Q: The target is citrate lyase holo-[acyl-carrier protein] synthase from Clostridiaceae.

Target sequence: MENKKTNETFVMPVKQVHPKMTKEMYEKLVNYRVKKCETIEKLHHTYNLPVITIRANYPGILKNNETTRFVIEEIGKTFDAFFHDKMLAEETYDTPEGPTTFYVLSGDARTLKENAVFIEQNHELGRFVDIDVYDIDEEYAITRFELHYEPRKCFLCDKSAKECSQNKTHSVEELIAFMEERVKEYIRNKE

Starting minibinder: MSFLNEFLSIAELIRSAKKEGIDTDEIAKKFMKYLKRNIKKANKKEKKFYKAAYETLKQELGEI

This is the structural model for those sequences.
């Protein structure tokens, strides 16, 4: 059970909004990722159908915030609109990785992954989520690579997200600002 | 069971914590215990995969 701190230093400069991860944060992430695997295994056992996860892909360490919750909610509306007839389970959680929705969907897992990549590439907020498809009886989640898609791109440039992250090409502050501005623009355009 | 990406991501988290100077022994031990449990539960195909992942991570994280 997580303890919630009730009082923190309130005033922080924007340039200092990105503290380093603590031991406790790493422990929560490791424990969560194990629990995630166990949850997917249980869902596979219960339904004998593919499991889909949608997670907000936030650059900073404080992953549960208004922006990420909005992104998950908006993408969820699209998922609900397209898949309601195939959906057997849907649950959204604030997790140590950020807001995440778990789905159980009837359908062919490879086809579901094609649809997942389509949403990631074409929804206005799709670049800010990771949609993973876990088929039953497979060794790994279906990858973009095995379906011949290019890797996820960096928020700010044409290089892969992995390359930019490894090289620290962009600051966390720049990446957060980009995501937040795109979400604000999305909201304005829907008005 | 399709968890290769998740196991690799967990190993990377532990490695990142070590780079930050954080004592990862307890976290690594818990994760290696989890992998051992899954090897015991796995079918033949999964067992080969879990054993390979376990040995790779054991080398990366040191013996716990």
């Amino acid at each position: 059970m997580e303890n919630k701190k009730t009082n923190e230093t309130f005033v922080m400069p924007v340039k200092q909004v990105h503290p380093k991860m603590t031991k406790e944060m790493y422990e929560k992430l490791v424990n969560y990722r194990v629990k995630k695997c166990e949850t997917i295994e249980k869902l596979h056992h219960t339904y004998n159908l593919p499991v889909i996860t949608i997670r907000a892909n936030y650059p900073g360490i404080l992953k549960n915030n208004e922006t990420t919750r909005f992104v998950i909610e908006e993408i969820g509306k699209t998922f609900d609109a397209f898949f309601h007839d195939k959906m057997l389970a849907e649950e959204t959680y604030d997790t140590p990785e950020g807001p995440t929705t778990f789905y159980v969907l009837s359908g062919d897992a490879r086809t579901l992954k094609e649809n997942a990549v389509f949403i990631e590439q074409n929804h206005e907020l799709g670049r800010f989520v990771d949609i993973d498809v876990y088929d039953i009886d497979e060794e790994y989640a279906i990858t973009r690579f095995e379906l011949h898609y290019e890797p996820r791109k960096c928020f700010l440039c044409d290089k892969s997200a992995k390359e930019c992250s490894q090289n620290k090409t962009h600051s966390v502050e720049e990446l957060i600002a980009f995501m937040e501005e795109r979400v604000k623009e999305y909201i304005r355009n829907k008005e | 069971m399709s968890f290769l990406n998740e196991f690799l991501s967990i190993a990377e988290l532990i490695r990142s914590a070590k780079k930050e100077g954080i004592d990862t022994d307890e976290i690594a031990k818990k994760f290696m215990k989890y992998l051992k449990r899954n090897i015991k539960k796995a079918n033949k195909k999964e067992k080969k995969f879990y054993k390979a992942a376990y040995e790779t991570l054991k080398q990366e994280l040191g013996e716990i």

A: All structures and outcomes here are computed predictions, untested by experiment.

Q: Should E6D with L13G be considered a predicted gain-of-binding variant?

A: No, it loses heavily in predicted binding. In helix 1, binder Glu6 forms a salt bridge with target Lys36 and a hydrogen bond with Tyr134, while binder Leu13 rests against target Tyr26, Leu29 and Arg33. The variant has no reliable placement. Aspartate's shorter reach and glycine's missing side chain could both contribute.

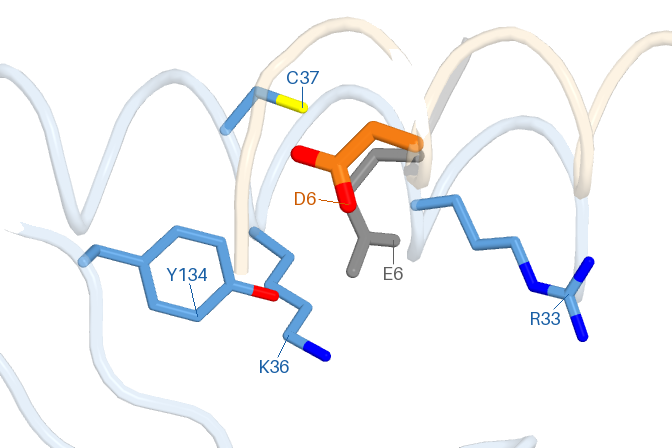
E6D overlaid on the earlier pose near target Arg33, Lys36, Cys37 and Tyr134, with the old side chain gray, the new orange and target residues blue. Dashes in these pictures mark polar contacts in a single prediction; the description keeps to bonds found in a majority of the models.

Q: What is K30L expected to do to binding?

A: It impairs predicted binding, and the pose becomes uncertain. Binder Lys30, in helix 2, has no consistent target contact to lose, so the contacts leave this unexplained.

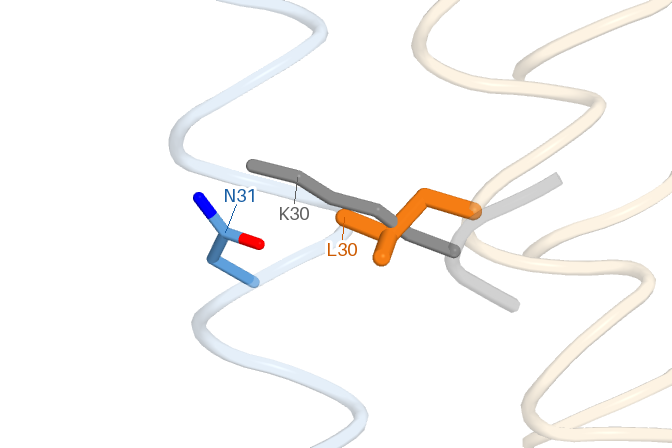
K30L near target Asn31.

Q: Is the target predicted to be held more firmly with A17L and D23M?

A: No, much less firmly. Binder Ala17 sits against target Tyr26, and the binder's loop residue Asp23 grazes target Lys23. No dependable pose emerges. Leucine may crowd the tyrosine, but the substitutions cannot be judged separately.

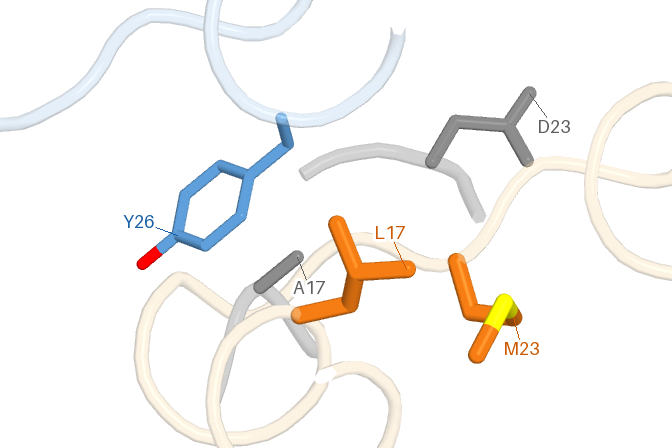
A17L and D23M overlaid on the earlier pose near target Tyr26.

Q: Your verdict on E20H: a predicted help, a hindrance, or neither?

A: A hindrance. Binder Glu20, late in helix 1, pairs with target Lys20, whereas histidine only brushes target Tyr26. Losing the negative charge probably matters.

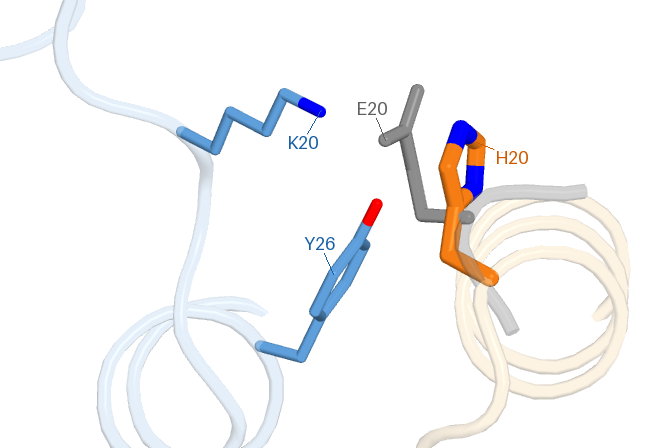
E20H with target Lys20 and Tyr26.

Q: Is S16Q with F49K a predicted downgrade?

A: No, an upgrade, and it replaces the starting design as the current lead. Binder position 16 skims target Tyr26 either way. In helix 3, binder Phe49 hardly reaches target Glu139, but lysine forms a salt bridge with it. Matching this acidic loop plausibly helps, although neither substitution is tested alone.

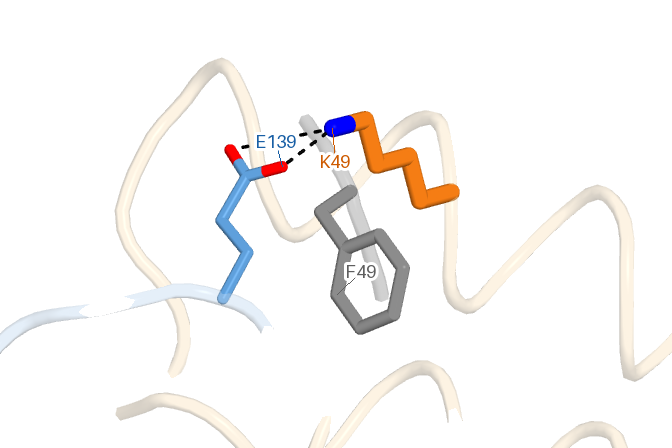
F49K with target Glu139.

Q: Does M1E gain binding in the prediction?

A: No, it loses predicted binding. The binder's terminal Met1 lightly touches target Glu41 and Glu139, while glutamate keeps no stable contact. Those acids may repel it.

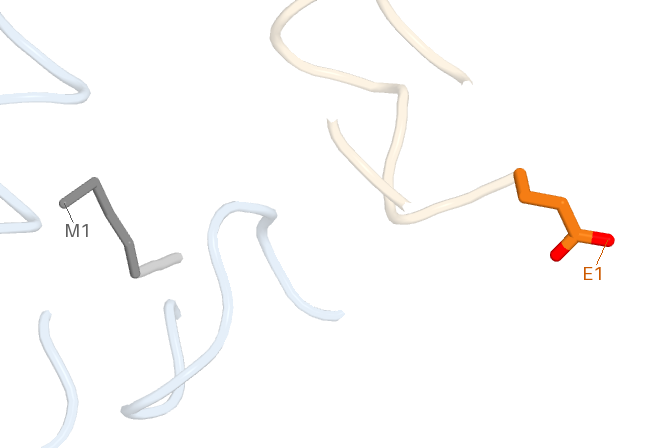
M1E, with the old binder overlaid on the new pose and no target residue close enough to draw.

Q: Explain the modelled effect of I14R.

A: It enhances predicted binding and is kept. Binder Ile14, in helix 1, lies against target Val30; arginine lies against target Tyr26 instead, perhaps because its long, flat-ended side chain suits an aromatic ring. Binder Leu4 and Phe7 also gain packing on target Tyr140 and Cys37, respectively.

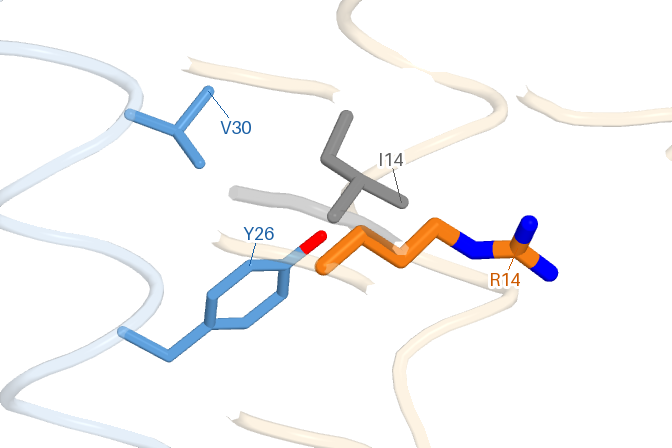
I14R with target Tyr26 and Val30.

Q: Do M1G and N5Q leave the target more firmly bound in the model?

A: Yes, more firmly in the prediction, and both join the current lead. Binder position 1 stays loosely engaged. Binder Gln5 keeps asparagine's packing on target Tyr140 and adds hydrogen bonds to the backbone of Glu139 and Ala141. These may secure the start of helix 1, though glycine could share the credit.

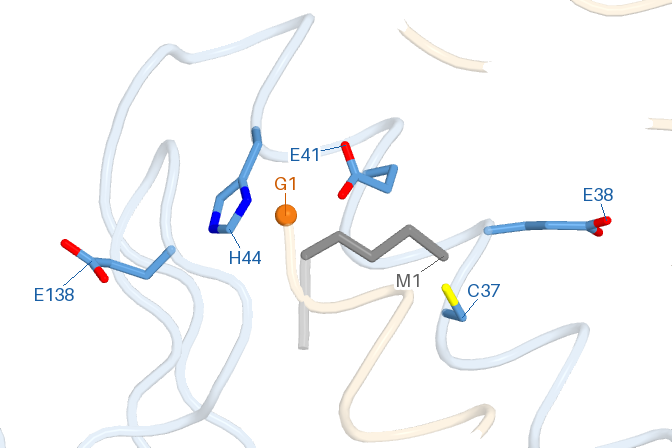
M1G near target Cys37, Glu38, Glu41, His44 and Glu138.

Q: Are S9D and K45N expected to help or hinder?

A: They hinder. Binder Ser9 hydrogen-bonds to target Arg33; aspartate makes a salt bridge instead, but binder Leu13 loses its packing on target Val30 and Arg33. Binder position 45 remains marginal near target Asp137. The new charge pair may not repay the disturbed fit.

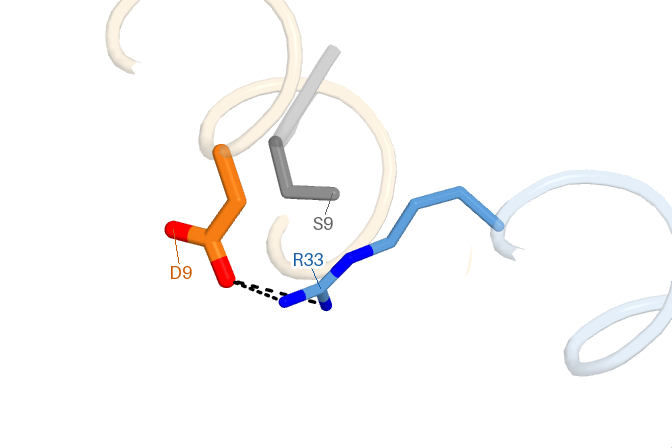
S9D with target Arg33.

Q: Should Q5I with Y34M count as a predicted downgrade?

A: Yes, a large one. Binder Ile5 still meets target Tyr140 but lacks glutamine's bonds to the loop backbone. In helix 2, binder Met34 still meets target Val34 but loses tyrosine's hydrogen bond to Glu38. Both positions keep packing and shed polar bonds, either of which could be costly.

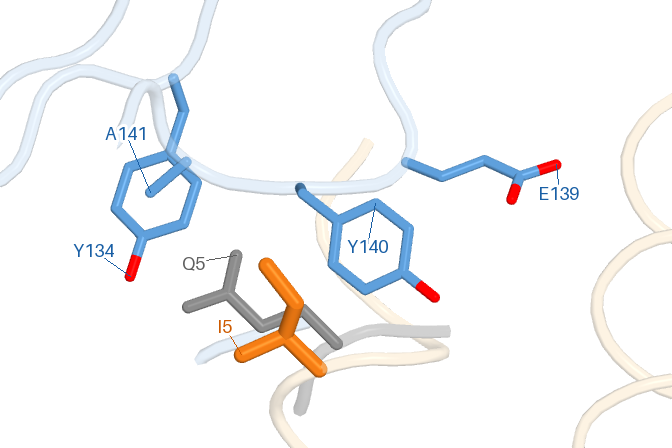
Q5I with target Tyr134, Glu139, Tyr140 and Ala141.

Q: Is F3L a gain-of-binding variant by prediction?

A: Yes, the predicted gain is large, and it becomes the current lead. Binder Phe3 contacts target Cys37 and Glu41. Leucine keeps both, adds Ile40 and Glu138, and bonds backbone to backbone with Glu138. Binder Gly1 and Ser2 gain hydrogen bonds to the backbone of target Val133 and Glu138, respectively, while binder Gln5 loses its hold on target Tyr140 and Ala141. The smaller, branched side chain seems to let the binder's tip settle more snugly.

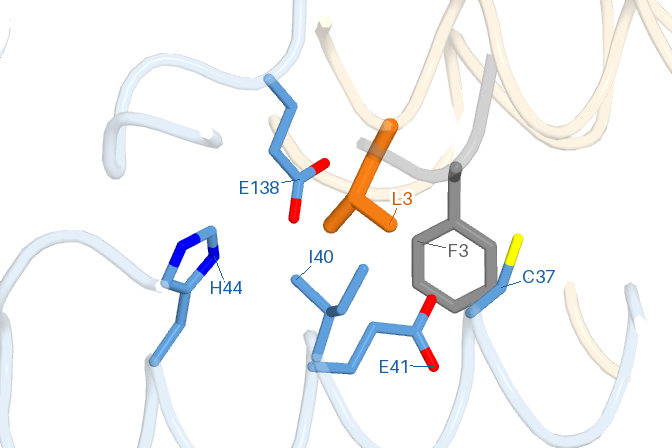
F3L with target Cys37, Ile40, Glu41, His44 and Glu138.

Q: What do L3F and Y34I do to computed binding?

A: They impair it greatly. Restoring binder Phe3 gives up target Ile40 and Glu138 and undoes the tip's new backbone bonds. Binder Ile34 scarcely reaches target Val34 and loses tyrosine's bond to Glu38. The previous step implicates phenylalanine; isoleucine's share is unknown.

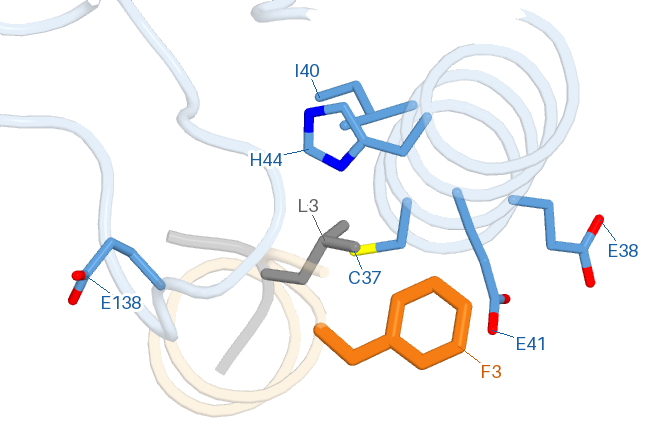
L3F with target Cys37, Glu38, Ile40, Glu41, His44 and Glu138.

Q: Would S2I with K49M be expected to hold the target more firmly?

A: No, far less firmly. Binder Ser2 bonds to the backbone of target Glu138 and touches Ala141; isoleucine moves to Glu41. Binder Lys49, which by now forms salt bridges with target Glu41 and Glu138, becomes a methionine that merely rests on Glu139. Hydrophobic replacements appear ill suited to this acidic patch.

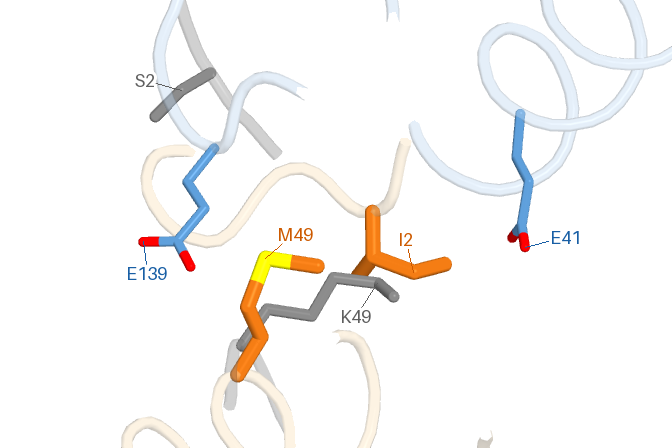
S2I and K49M near target Glu41 and Glu139, with the old binder overlaid on the new pose.

Q: What is the predicted verdict on S2W with L3Y?

A: A major hindrance. Binder Trp2 spreads over target Cys37, Ile40, Tyr134 and Glu139, while binder Tyr3 retains only target Glu41, with a hydrogen bond. Both positions lose their bonds to the backbone of target Glu138. The bulky rings probably displace the tip, with tryptophan taking part of leucine's place.

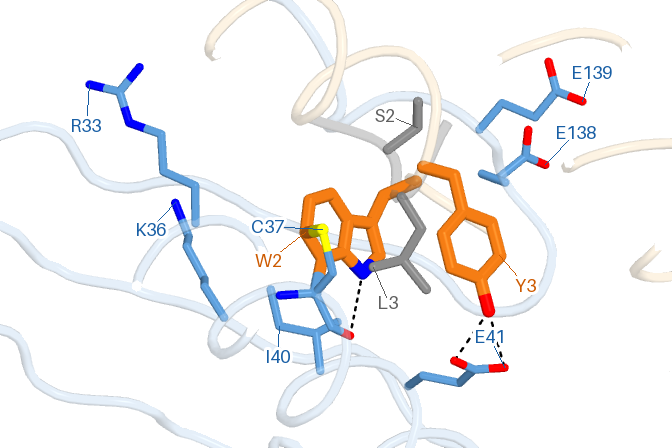
S2W and L3Y with target Arg33, Lys36, Cys37, Ile40, Glu41, Glu138 and Glu139.

Q: Does the model make E46Q a downgrade from the current lead?

A: Yes, a downgrade. Binder Glu46, in helix 3, hydrogen-bonds to target His45 but sits near the like-charged Glu138. Glutamine only grazes target Glu41, and binder Ser2 and Leu3 lose their bonds to target Glu138. That indirect shift may be the cost.

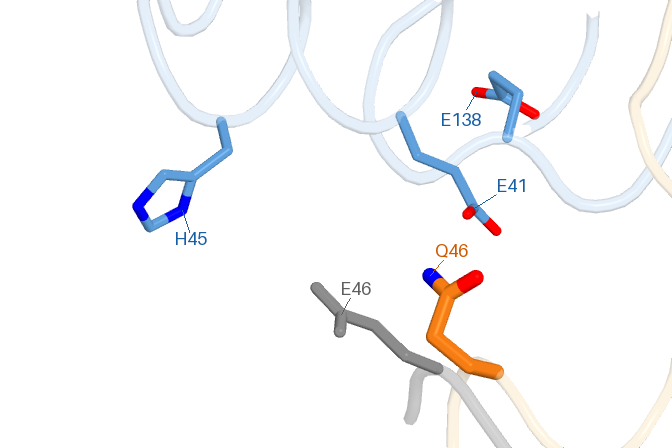
E46Q with target Glu41, His45 and Glu138.

Q: Do I22V and A28S gain predicted binding?

A: No, the predicted loss is large. In the binder's loop, Val22 keeps isoleucine's contacts with target Met21, Thr22, Lys23 and Tyr26. Binder Ser28 hydrogen-bonds to target Tyr26, which alanine only skims. Yet the distant tip loses backbone bonds to target Val133 and Glu138, which the local contacts do not explain.

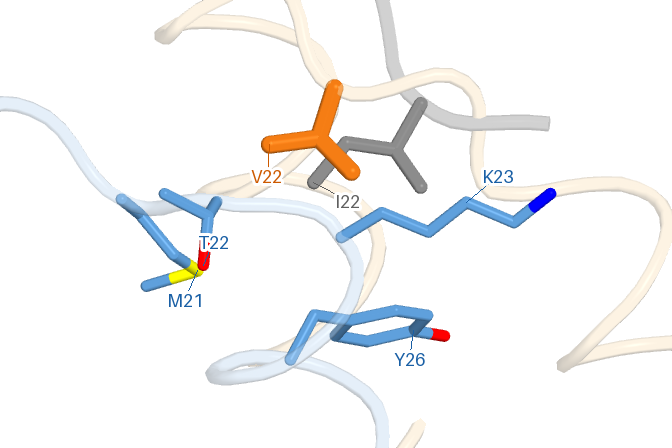
I22V with target Met21, Thr22, Lys23 and Tyr26.

Q: Explain what E20D is expected to do.

A: It leaves predicted binding about unchanged and is not kept. Binder Glu20 now touches target Met21 and bonds to its backbone. Aspartate does both and also meets target Lys20, suggesting that either acid serves.

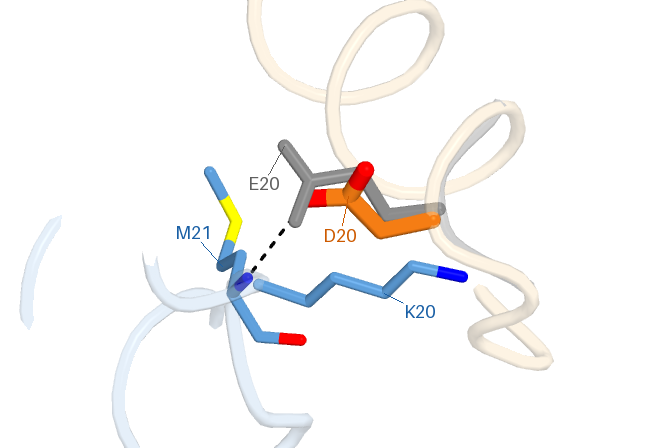
E20D with target Lys20 and Met21.

Q: Is the modelled grip firmer with E46A?

A: No, about as firm, so the current lead stays. Binder Ala46 loses the bond to target His45 but also removes the negative charge near Glu138. These effects may cancel, and losing the His45 bond alone seems insufficient to explain glutamine's result.

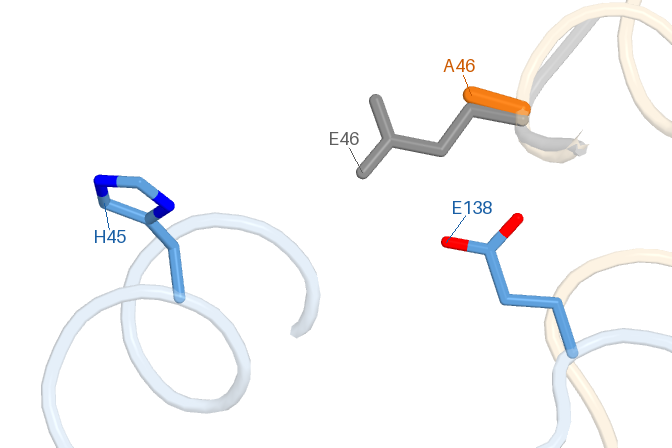
E46A with target His45 and Glu138.

Q: Which design is best overall?

A: The one carrying M1G, F3L, N5Q, I14R, S16Q and F49K. It is predicted to bind far better than the start, with a confidently modelled interface.

Final sequence: GSLLQEFLSIAELRRQAKKEGIDTDEIAKKFMKYLKRNIKKANKKEKKKYKAAYETLKQELGEI

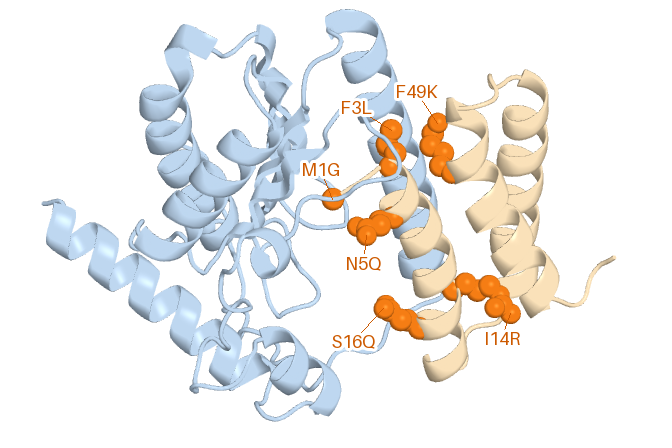
The whole final complex, with the target pale blue, the binder pale orange and side chains that differ from the start as orange spheres.

Q: What does this target want from a binder?

A: The predictions favor a compact tip, with Gly1 and Ser2 bonding to the target backbone and leucine at position 3 against target Cys37, Ile40 and Glu41. That leucine and Arg14, beside target Tyr26, are the individually supported gains.

Further along, the favored design sets binder Ile10, Leu13, Ala17, Ile22 and Ile27 against the target surface around Tyr26 and Val30. Its polar anchors are Glu6 for target Lys36 and Tyr134, Ser9 for Arg33, Tyr34 for Glu38, and Lys49 for Glu41 and Glu138. Either acid suits binder position 20, and position 46 tolerates alanine.

The predictions disfavor aromatics at binder position 3, glutamate at 1, histidine at 20, leucine at 30 and glutamine at 46. Paired substitutions also caution against bulk at position 2 and against trading polar anchors for hydrophobic side chains.